The nanobody in this tutorial covers a mostly helical surface of a DUF4406 domain-containing protein from Bacillota, where aromatic and aliphatic side chains lie alongside loops and a few charged residues.

Target sequence: MKNIVLCGSMKVKDEIIRIKDILERNGWNVFLPKECMEGLPKLIASRKHFERIINEDNPYILIVNATKNGIENYIGPNSFAEIAFAFFYNKKVYLLNDYYEPYLDELEGWNILPLKGNLDNIK

Starting nanobody: QVQLQESGGGLVQPGGSLRLSCAASGDISSFIFQGWYRQSPGKQRELVATIILEFFAAHVYSVKGRFTISRENAKNAWYLQMNSLKPEDTGVYYCHAFEESGRRSWGQGTQVTVSS

The two are predicted to dock like this:
């Protein structure tokens, strides 16, 4: 089946798990962030997640950009680094929601695709 | 806001080498990206190489194996070692940084000319 890697803060873990369950019911093989990396230093955990992005068989990338502290469509520094990394390796990259305004120029220019909540639009 | 200043550009023959330096006016530990872009006459500015977070260097295909980006945290600086230079590498080279806040910083540019 198609592989999909979820990226996002574990502070929105409940949403990540909900998205995982939906995608699995639709036949996706889902990889979660930090799943086996609990307790690792931040840089090492990020490196292992980058390795997953390039080593899995042609994965799709989904950024779970949930509201954080009242900020809609939030993308943190690590998630944005993952987007850039995936873009350089020519992966299909989707945002769960809409664009995060502070990074808009890059997200649009890199053709990162906003799902606006509709997981059926992953192609 | 952090200010960036390039140095190390110049005129060089094909096959030669140059080393570009970018000095930042402040601490670079919070940068998401720091890297190099170039602009040839009549073309859009394009990425050459970048470091993502502190650990992953990415180079565009046309310079892979010839150019090497590196970062020196203690000096708030990053570098582009350019070997085996070709006439198509001619252009203005800009250092670039992207901070966690979304702030983008650009240097003023340094000219690299590769001509026989």
């Amino acid at each position: 089946m198609k592989n999909i890697v979820l990226c996002g803060s574990m502070k929105v873990k409940d949403e990540i798990i909900r998205i995982k369950d939906i995608l699995e019911r639709n036949g996706w093989n889902v990889f979660l962030p930090k799943e086996c990396m609990e307790g690792l230093p931040k840089l090492i955990a990020s490196r292992k997640h980058f390795e997953r992005i390039i080593n899995e068989d042609n994965p799709y990338i989904l950024i779970v950009n949930a509201t954080k502290n009242g900020i809609e469509n939030y993308i943190g520094p690590n998630s944005f680094a993952e987007i850039a990394f995936a873009f350089f390796y020519n992966k299909k990259v989707y945002l769960l929601n809409d664009y995060y305004e502070p990074y808009l120029d890059e997200l649009e220019g890199w053709n990162i695709l906003p799902l606006k909540g509709n997981l059926d639009n992953i192609k | 806001q952090v200010q960036l200043q390039e140095s190390g550009g110049g005129l060089v023959q094909p096959g030669g080498s140059l080393r570009l330096s970018c000095a930042a006016s402040g601490d670079i530990s919070s940068f998401i990206f720091q890297g190099w872009y170039r602009q040839s006459p009549g073309k859009q500015r394009e990425l050459v190489a970048t470091i993502i977070l502190e650990f992953f260097a990415a180079h565009v295909y046309s310079v892979k194996g010839r150019f090497t980006i590196s970062r020196e945290n203690a000096k708030n600086a990053w570098y582009l070692q350019m070997n085996s230079l070709k006439p198509e590498d001619t252009g203005v080279y800009y250092c670039h940084a992207f901070e966690e806040s979304g702030r983008r910083s650009w240097g003023q540019g340094t000219q690299v000319t590769v001509s026989s």

All structures and effects described here come from computation, and none from experiment. Residues are numbered sequentially along each chain, not by an antibody scheme. Each variant makes one edit to the template, the best nanobody design so far.

What happens with p.Gly102Val, in CDR3? Computed binding goes down. The binder's Gly102 only grazes target Pro102 and Tyr103, and with valine the complex cannot be placed reliably. The loop may need glycine's small size or backbone freedom.

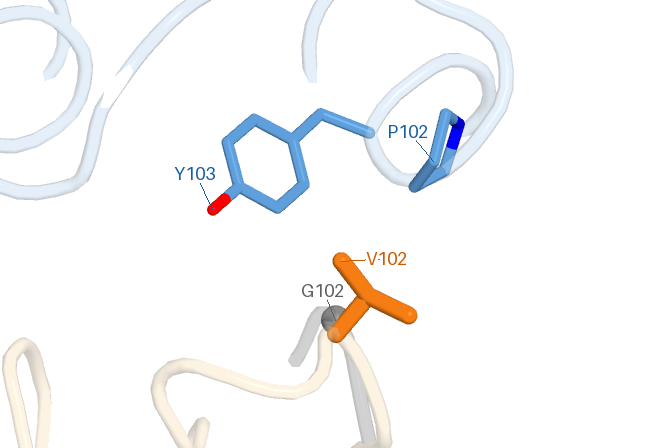
The p.Gly102Val variant laid onto the template's pose, with the old residue gray, the new one orange and target Pro102 and Tyr103 blue. Each close-up shows one of several predicted models, with close polar atoms joined by dashes; the text counts only contacts that most of the models share.

How does a larger ring in CDR3, p.Phe98Trp, fare? The calculation strongly disfavors it. The binder's Phe98 rests against target Phe80, Tyr103 and Glu106. Tryptophan gives no dependable pose, so crowding by its double ring is only a plausible explanation.

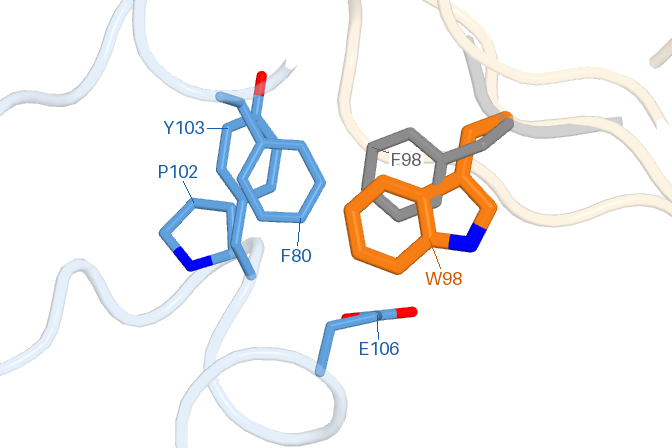
The p.Phe98Trp variant on the template's pose, with target Phe80, Pro102, Tyr103 and Glu106.

What about a small polar side chain in CDR2, p.Phe55Asn? Computed binding holds about level, and the template stays. The binder's Phe55 lies against target Leu43, Ser46, Arg47 and Phe50, whereas asparagine just brushes Arg47. Contacts with target Ala84 and Tyr89 also go, but binder Leu53 picks up target Phe50, and binder Phe56 picks up target Arg47. These neighbors may make up for the missing ring.

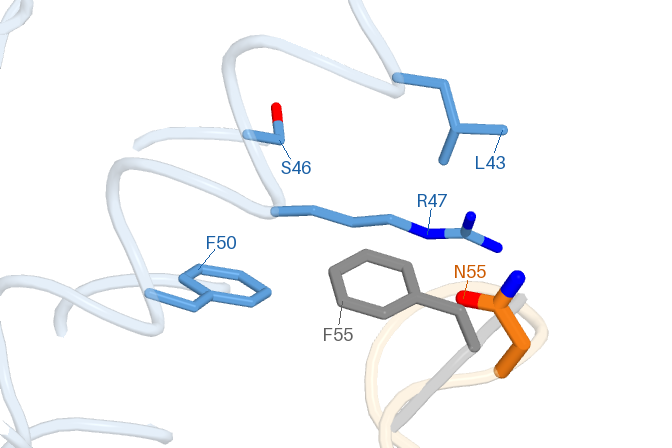
The p.Phe55Asn edit beside target Leu43, Ser46, Arg47 and Phe50.

What does trading a ring for a flexible chain, p.Phe98Met, do? Computed binding goes up, and this variant becomes the template. Methionine keeps the packing against target Phe80 and Tyr103 and gives up that against Glu106. Binder Phe56 and Val60 gain target Arg47 and Phe88 respectively, while binder Ile52 and Phe55 lose some contacts. A slim, unbranched chain may fit the two target rings better without pressing on the acidic side chain.

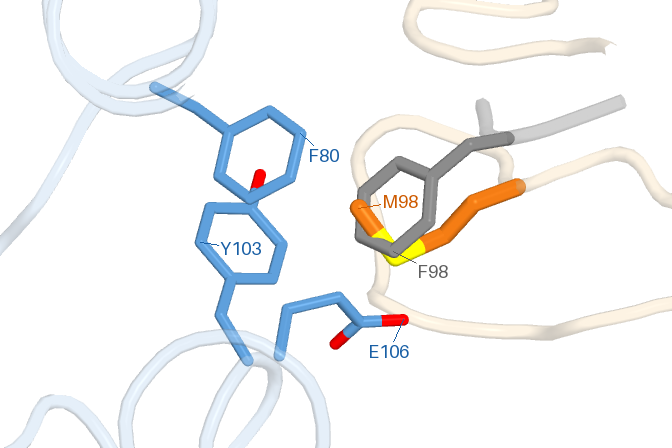
The p.Phe98Met edit with target Phe80, Tyr103 and Glu106.

How is p.Phe33His, in CDR1, received? It sends computed binding sharply down. The binder's Phe33 sits in a hydrophobic patch formed by target Phe80, Ala84 and Trp110, and the histidine variant has no trustworthy pose. A smaller, more polar ring probably matches this patch poorly.

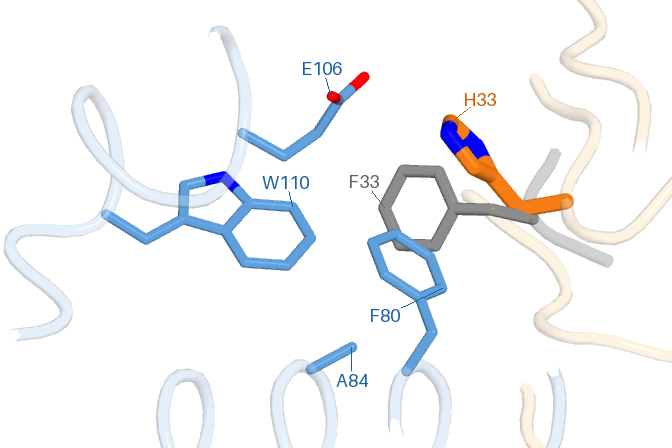
The p.Phe33His edit with target Phe80, Ala84, Glu106 and Trp110.

What follows when p.Glu100Met removes a charge from CDR3? A large drop in computed binding follows. The binder's Glu100 leans on target Pro77 and makes a backbone hydrogen bond to target Tyr103. Methionine could in principle do both, so these contacts do not explain the loss, and the new pose is too uncertain to help.

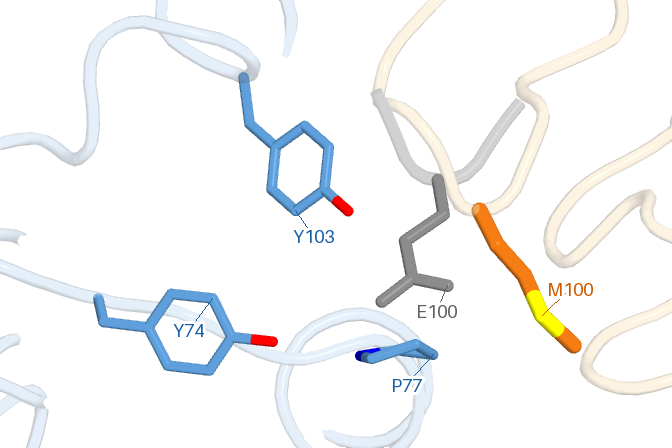
The p.Glu100Met edit with target Tyr74, Pro77 and Tyr103.

What is the effect of adding a ring with p.Gly102Tyr? This variant is heavily disfavored by the calculation. Glycine's light touch on target Pro102 and Tyr103 gives way to an unresolved binding arrangement. Together with the valine result, this suggests little room here, or a loop shape that depends on glycine.

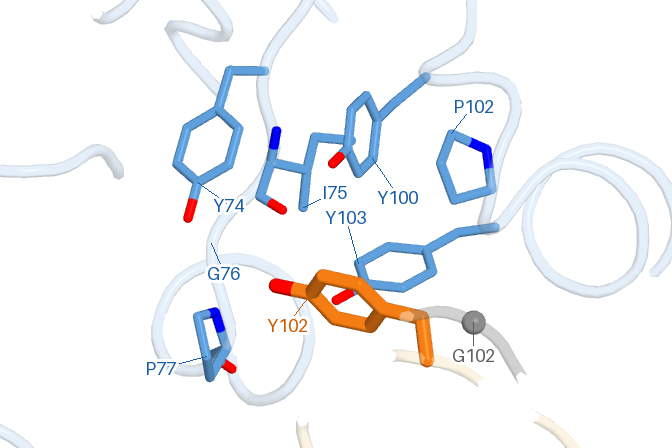
The p.Gly102Tyr variant on the template's pose, near target residues including Tyr74, Pro77, Pro102 and Tyr103.

And an aromatic replacement for glutamate, p.Glu100Phe? Computed binding falls steeply. No credible pose shows whether the contacts with target Pro77 and Tyr103 survive. Since both a flexible and an aromatic hydrophobic residue lose here, glutamate's charge or polarity probably matters.

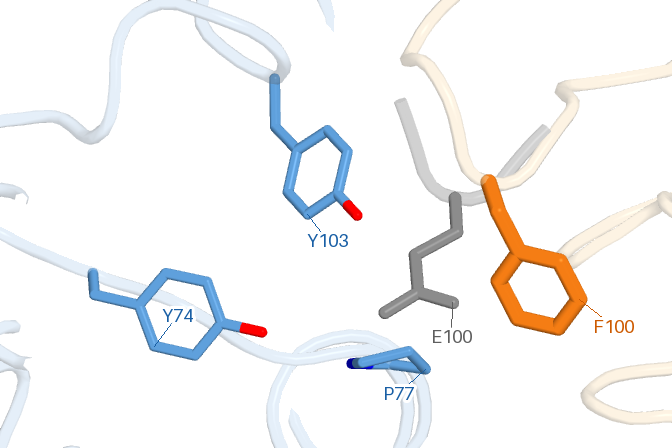
The p.Glu100Phe edit with target Tyr74, Pro77 and Tyr103.

What comes of removing a hydroxyl with p.Ser101Ala? The calculation disfavors it. Serine and alanine both just skim target Pro102, so the contacts offer no explanation. The hydroxyl might support the shape or hydration of CDR3.

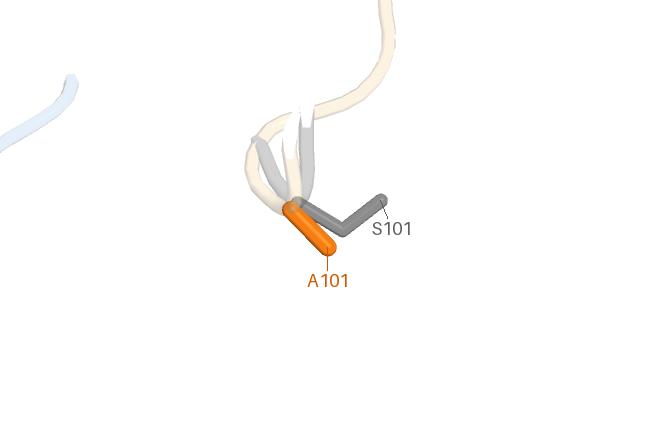
The p.Ser101Ala edit, with no target residue close enough to draw.

Which way does p.Ala58Leu, in CDR2, move computed binding? It moves up, and the edit joins Met98 in the template. Alanine reaches only target Phe88, while leucine spans Ala84, Phe85 and Phe88 on one face of a helix. Binder Phe33 exchanges target Ala84 for Glu106, and binder Phe55 leaves target Leu43. The longer side chain appears to fill hydrophobic space that alanine leaves open.

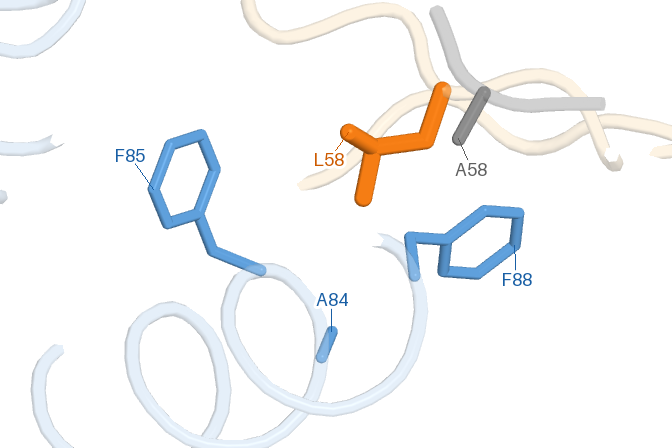
The p.Ala58Leu edit with target Ala84, Phe85 and Phe88.

What if p.Ile32Val shortens a CDR1 side chain by one carbon? Computed binding declines. In the current template, Ile32 touches target Pro77 and Tyr103, but valine keeps only Pro77. Binder Phe33 also loses target Glu106, amid some exchanges in CDR2. The shorter reach is a likely cause.

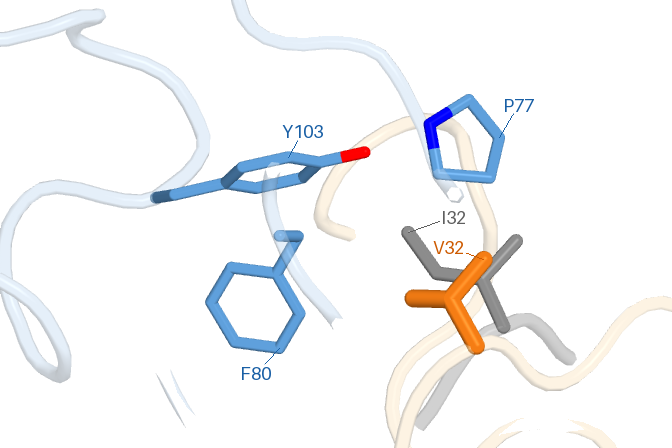
The p.Ile32Val edit with target Pro77, Phe80 and Tyr103.

How does a branched chain, p.Met98Leu, compare? It is disfavored by the calculation, so methionine stays. Leucine retains target Phe80 and Tyr103 and adds Glu106, which binder Phe33 loses, while binder Ile32 gains target Phe80. Both leucine and phenylalanine at position 98 press on Glu106 and trail methionine, suggesting that shape matters more here than extra contact.

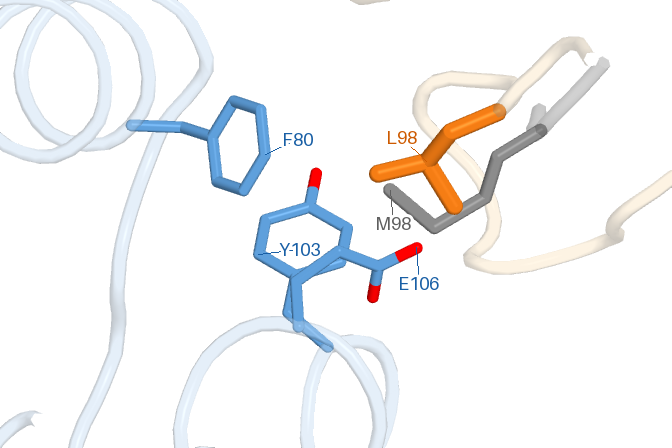
The p.Met98Leu edit with target Phe80, Tyr103 and Glu106.

Where does p.Arg104Ser, in CDR3, leave the design? Its computed binding is far below the template's. The binder's Arg104 hydrogen-bonds to the backbone of target Pro102, lies against Asp105 and forms salt bridges with Asp105 and Glu106. The serine variant cannot be positioned with confidence, probably because a short, neutral side chain cannot replace this network.

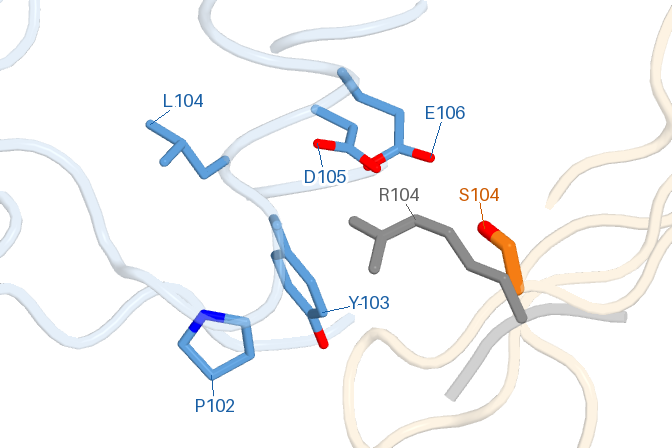
The p.Arg104Ser variant on the template's pose, with target Pro102 through Glu106.

What does a positive charge in CDR1, p.Ile32Lys, bring? It brings computed binding down. Lysine keeps target Pro77 but loses Tyr103, and the nanobody shifts. Binder Tyr37 gains a hydrogen bond to target Glu106 and binder Ile52 gains packing, but binder Phe33 leaves target Glu106 and Trp110, and binder Thr50 leaves target Phe88. A charged tip seems ill suited to this surface of rings.

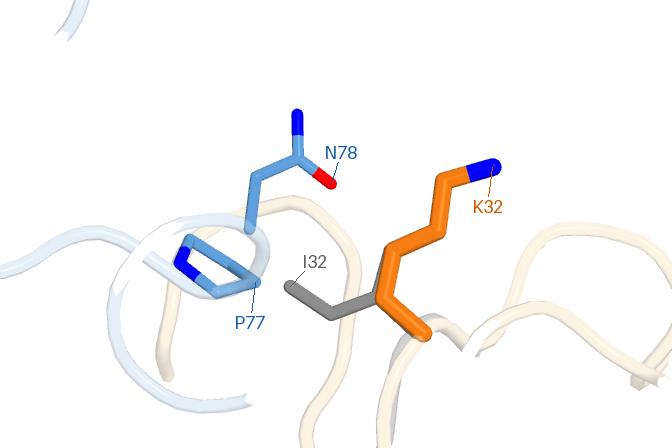
The p.Ile32Lys edit, with the old binder laid onto the new pose near target Pro77 and Asn78.

And a ring at the same position, p.Ile32Phe? The calculation favors it, making this variant the template. Phenylalanine holds target Pro77 and Tyr103 and adds Phe80. Binder Ile52 trades target Ala84 for Phe80, and binder Phe55 and Phe56 gain target Leu43 and Ser46 respectively. A broad nonpolar ring probably bridges this patch better than isoleucine, valine or lysine.

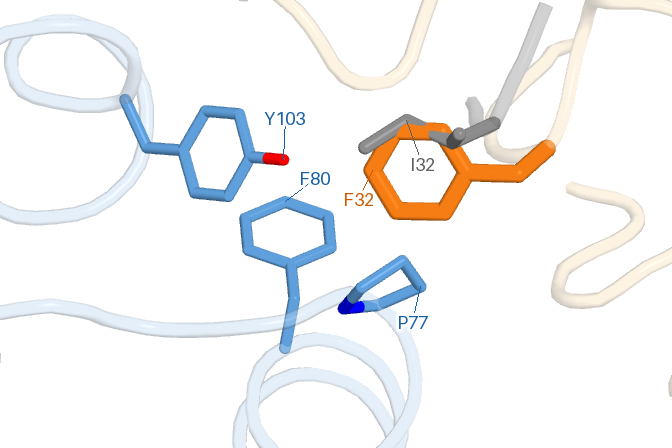
The p.Ile32Phe edit with target Pro77, Phe80 and Tyr103.

What happens next door with p.Phe33Leu? Computed binding goes far down. The binder's Phe33 meets target Phe80, Glu106 and Trp110, while leucine reaches only Phe80. Binder Met98 gains target Glu106, and binder Ile52 loses target Phe80. Read alongside the histidine variant, this suggests that the site needs both the size and the nonpolar character of a phenyl ring.

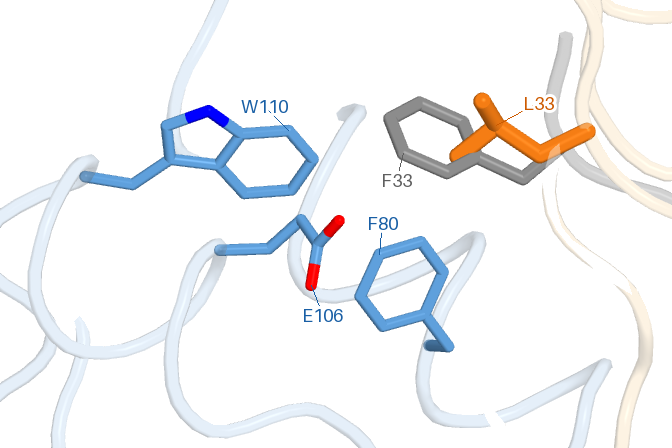
The p.Phe33Leu edit with target Phe80, Glu106 and Trp110.

The best design overall is p.Ile32Phe/p.Ala58Leu/p.Phe98Met. Its computed binding is far above that of the starting nanobody, and its interface is predicted with moderate confidence.

Final nanobody: QVQLQESGGGLVQPGGSLRLSCAASGDISSFFFQGWYRQSPGKQRELVATIILEFFALHVYSVKGRFTISRENAKNAWYLQMNSLKPEDTGVYYCHAMEESGRRSWGQGTQVTVSS

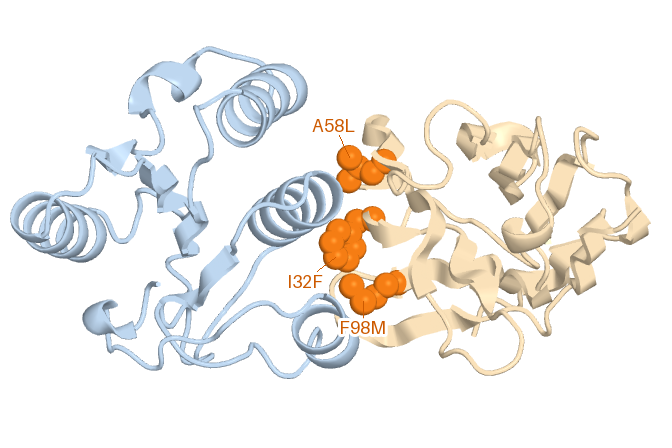
The final complex, with the target pale blue, the binder pale orange and the side chains that differ from the start as orange spheres.

Against this target, the predictions favor a closely fitted hydrophobic center with a polar edge. Around target Phe80, they prefer phenylalanine at binder positions 32 and 33, reaching to target Tyr103 and Trp110 respectively, and flexible methionine at 98. Leucine at binder position 58 covers the helix face bearing target Ala84, Phe85 and Phe88, while position 55 can give up its ring at little predicted cost.

At the edge, the predictions favor keeping binder Arg104 against target Asp105 and Glu106, and binder Glu100, which in the final model hydrogen-bonds to target Tyr74 as well as Tyr103. Binder Ser101 and Gly102 are also preferred, despite their faint contacts. The binder changes they advise against are a shorter or charged side chain at 32, a smaller or more polar one at 33, rings or branching at 98, hydrophobic replacements at 100, added bulk at 102 and loss of the long, positive side chain at 104.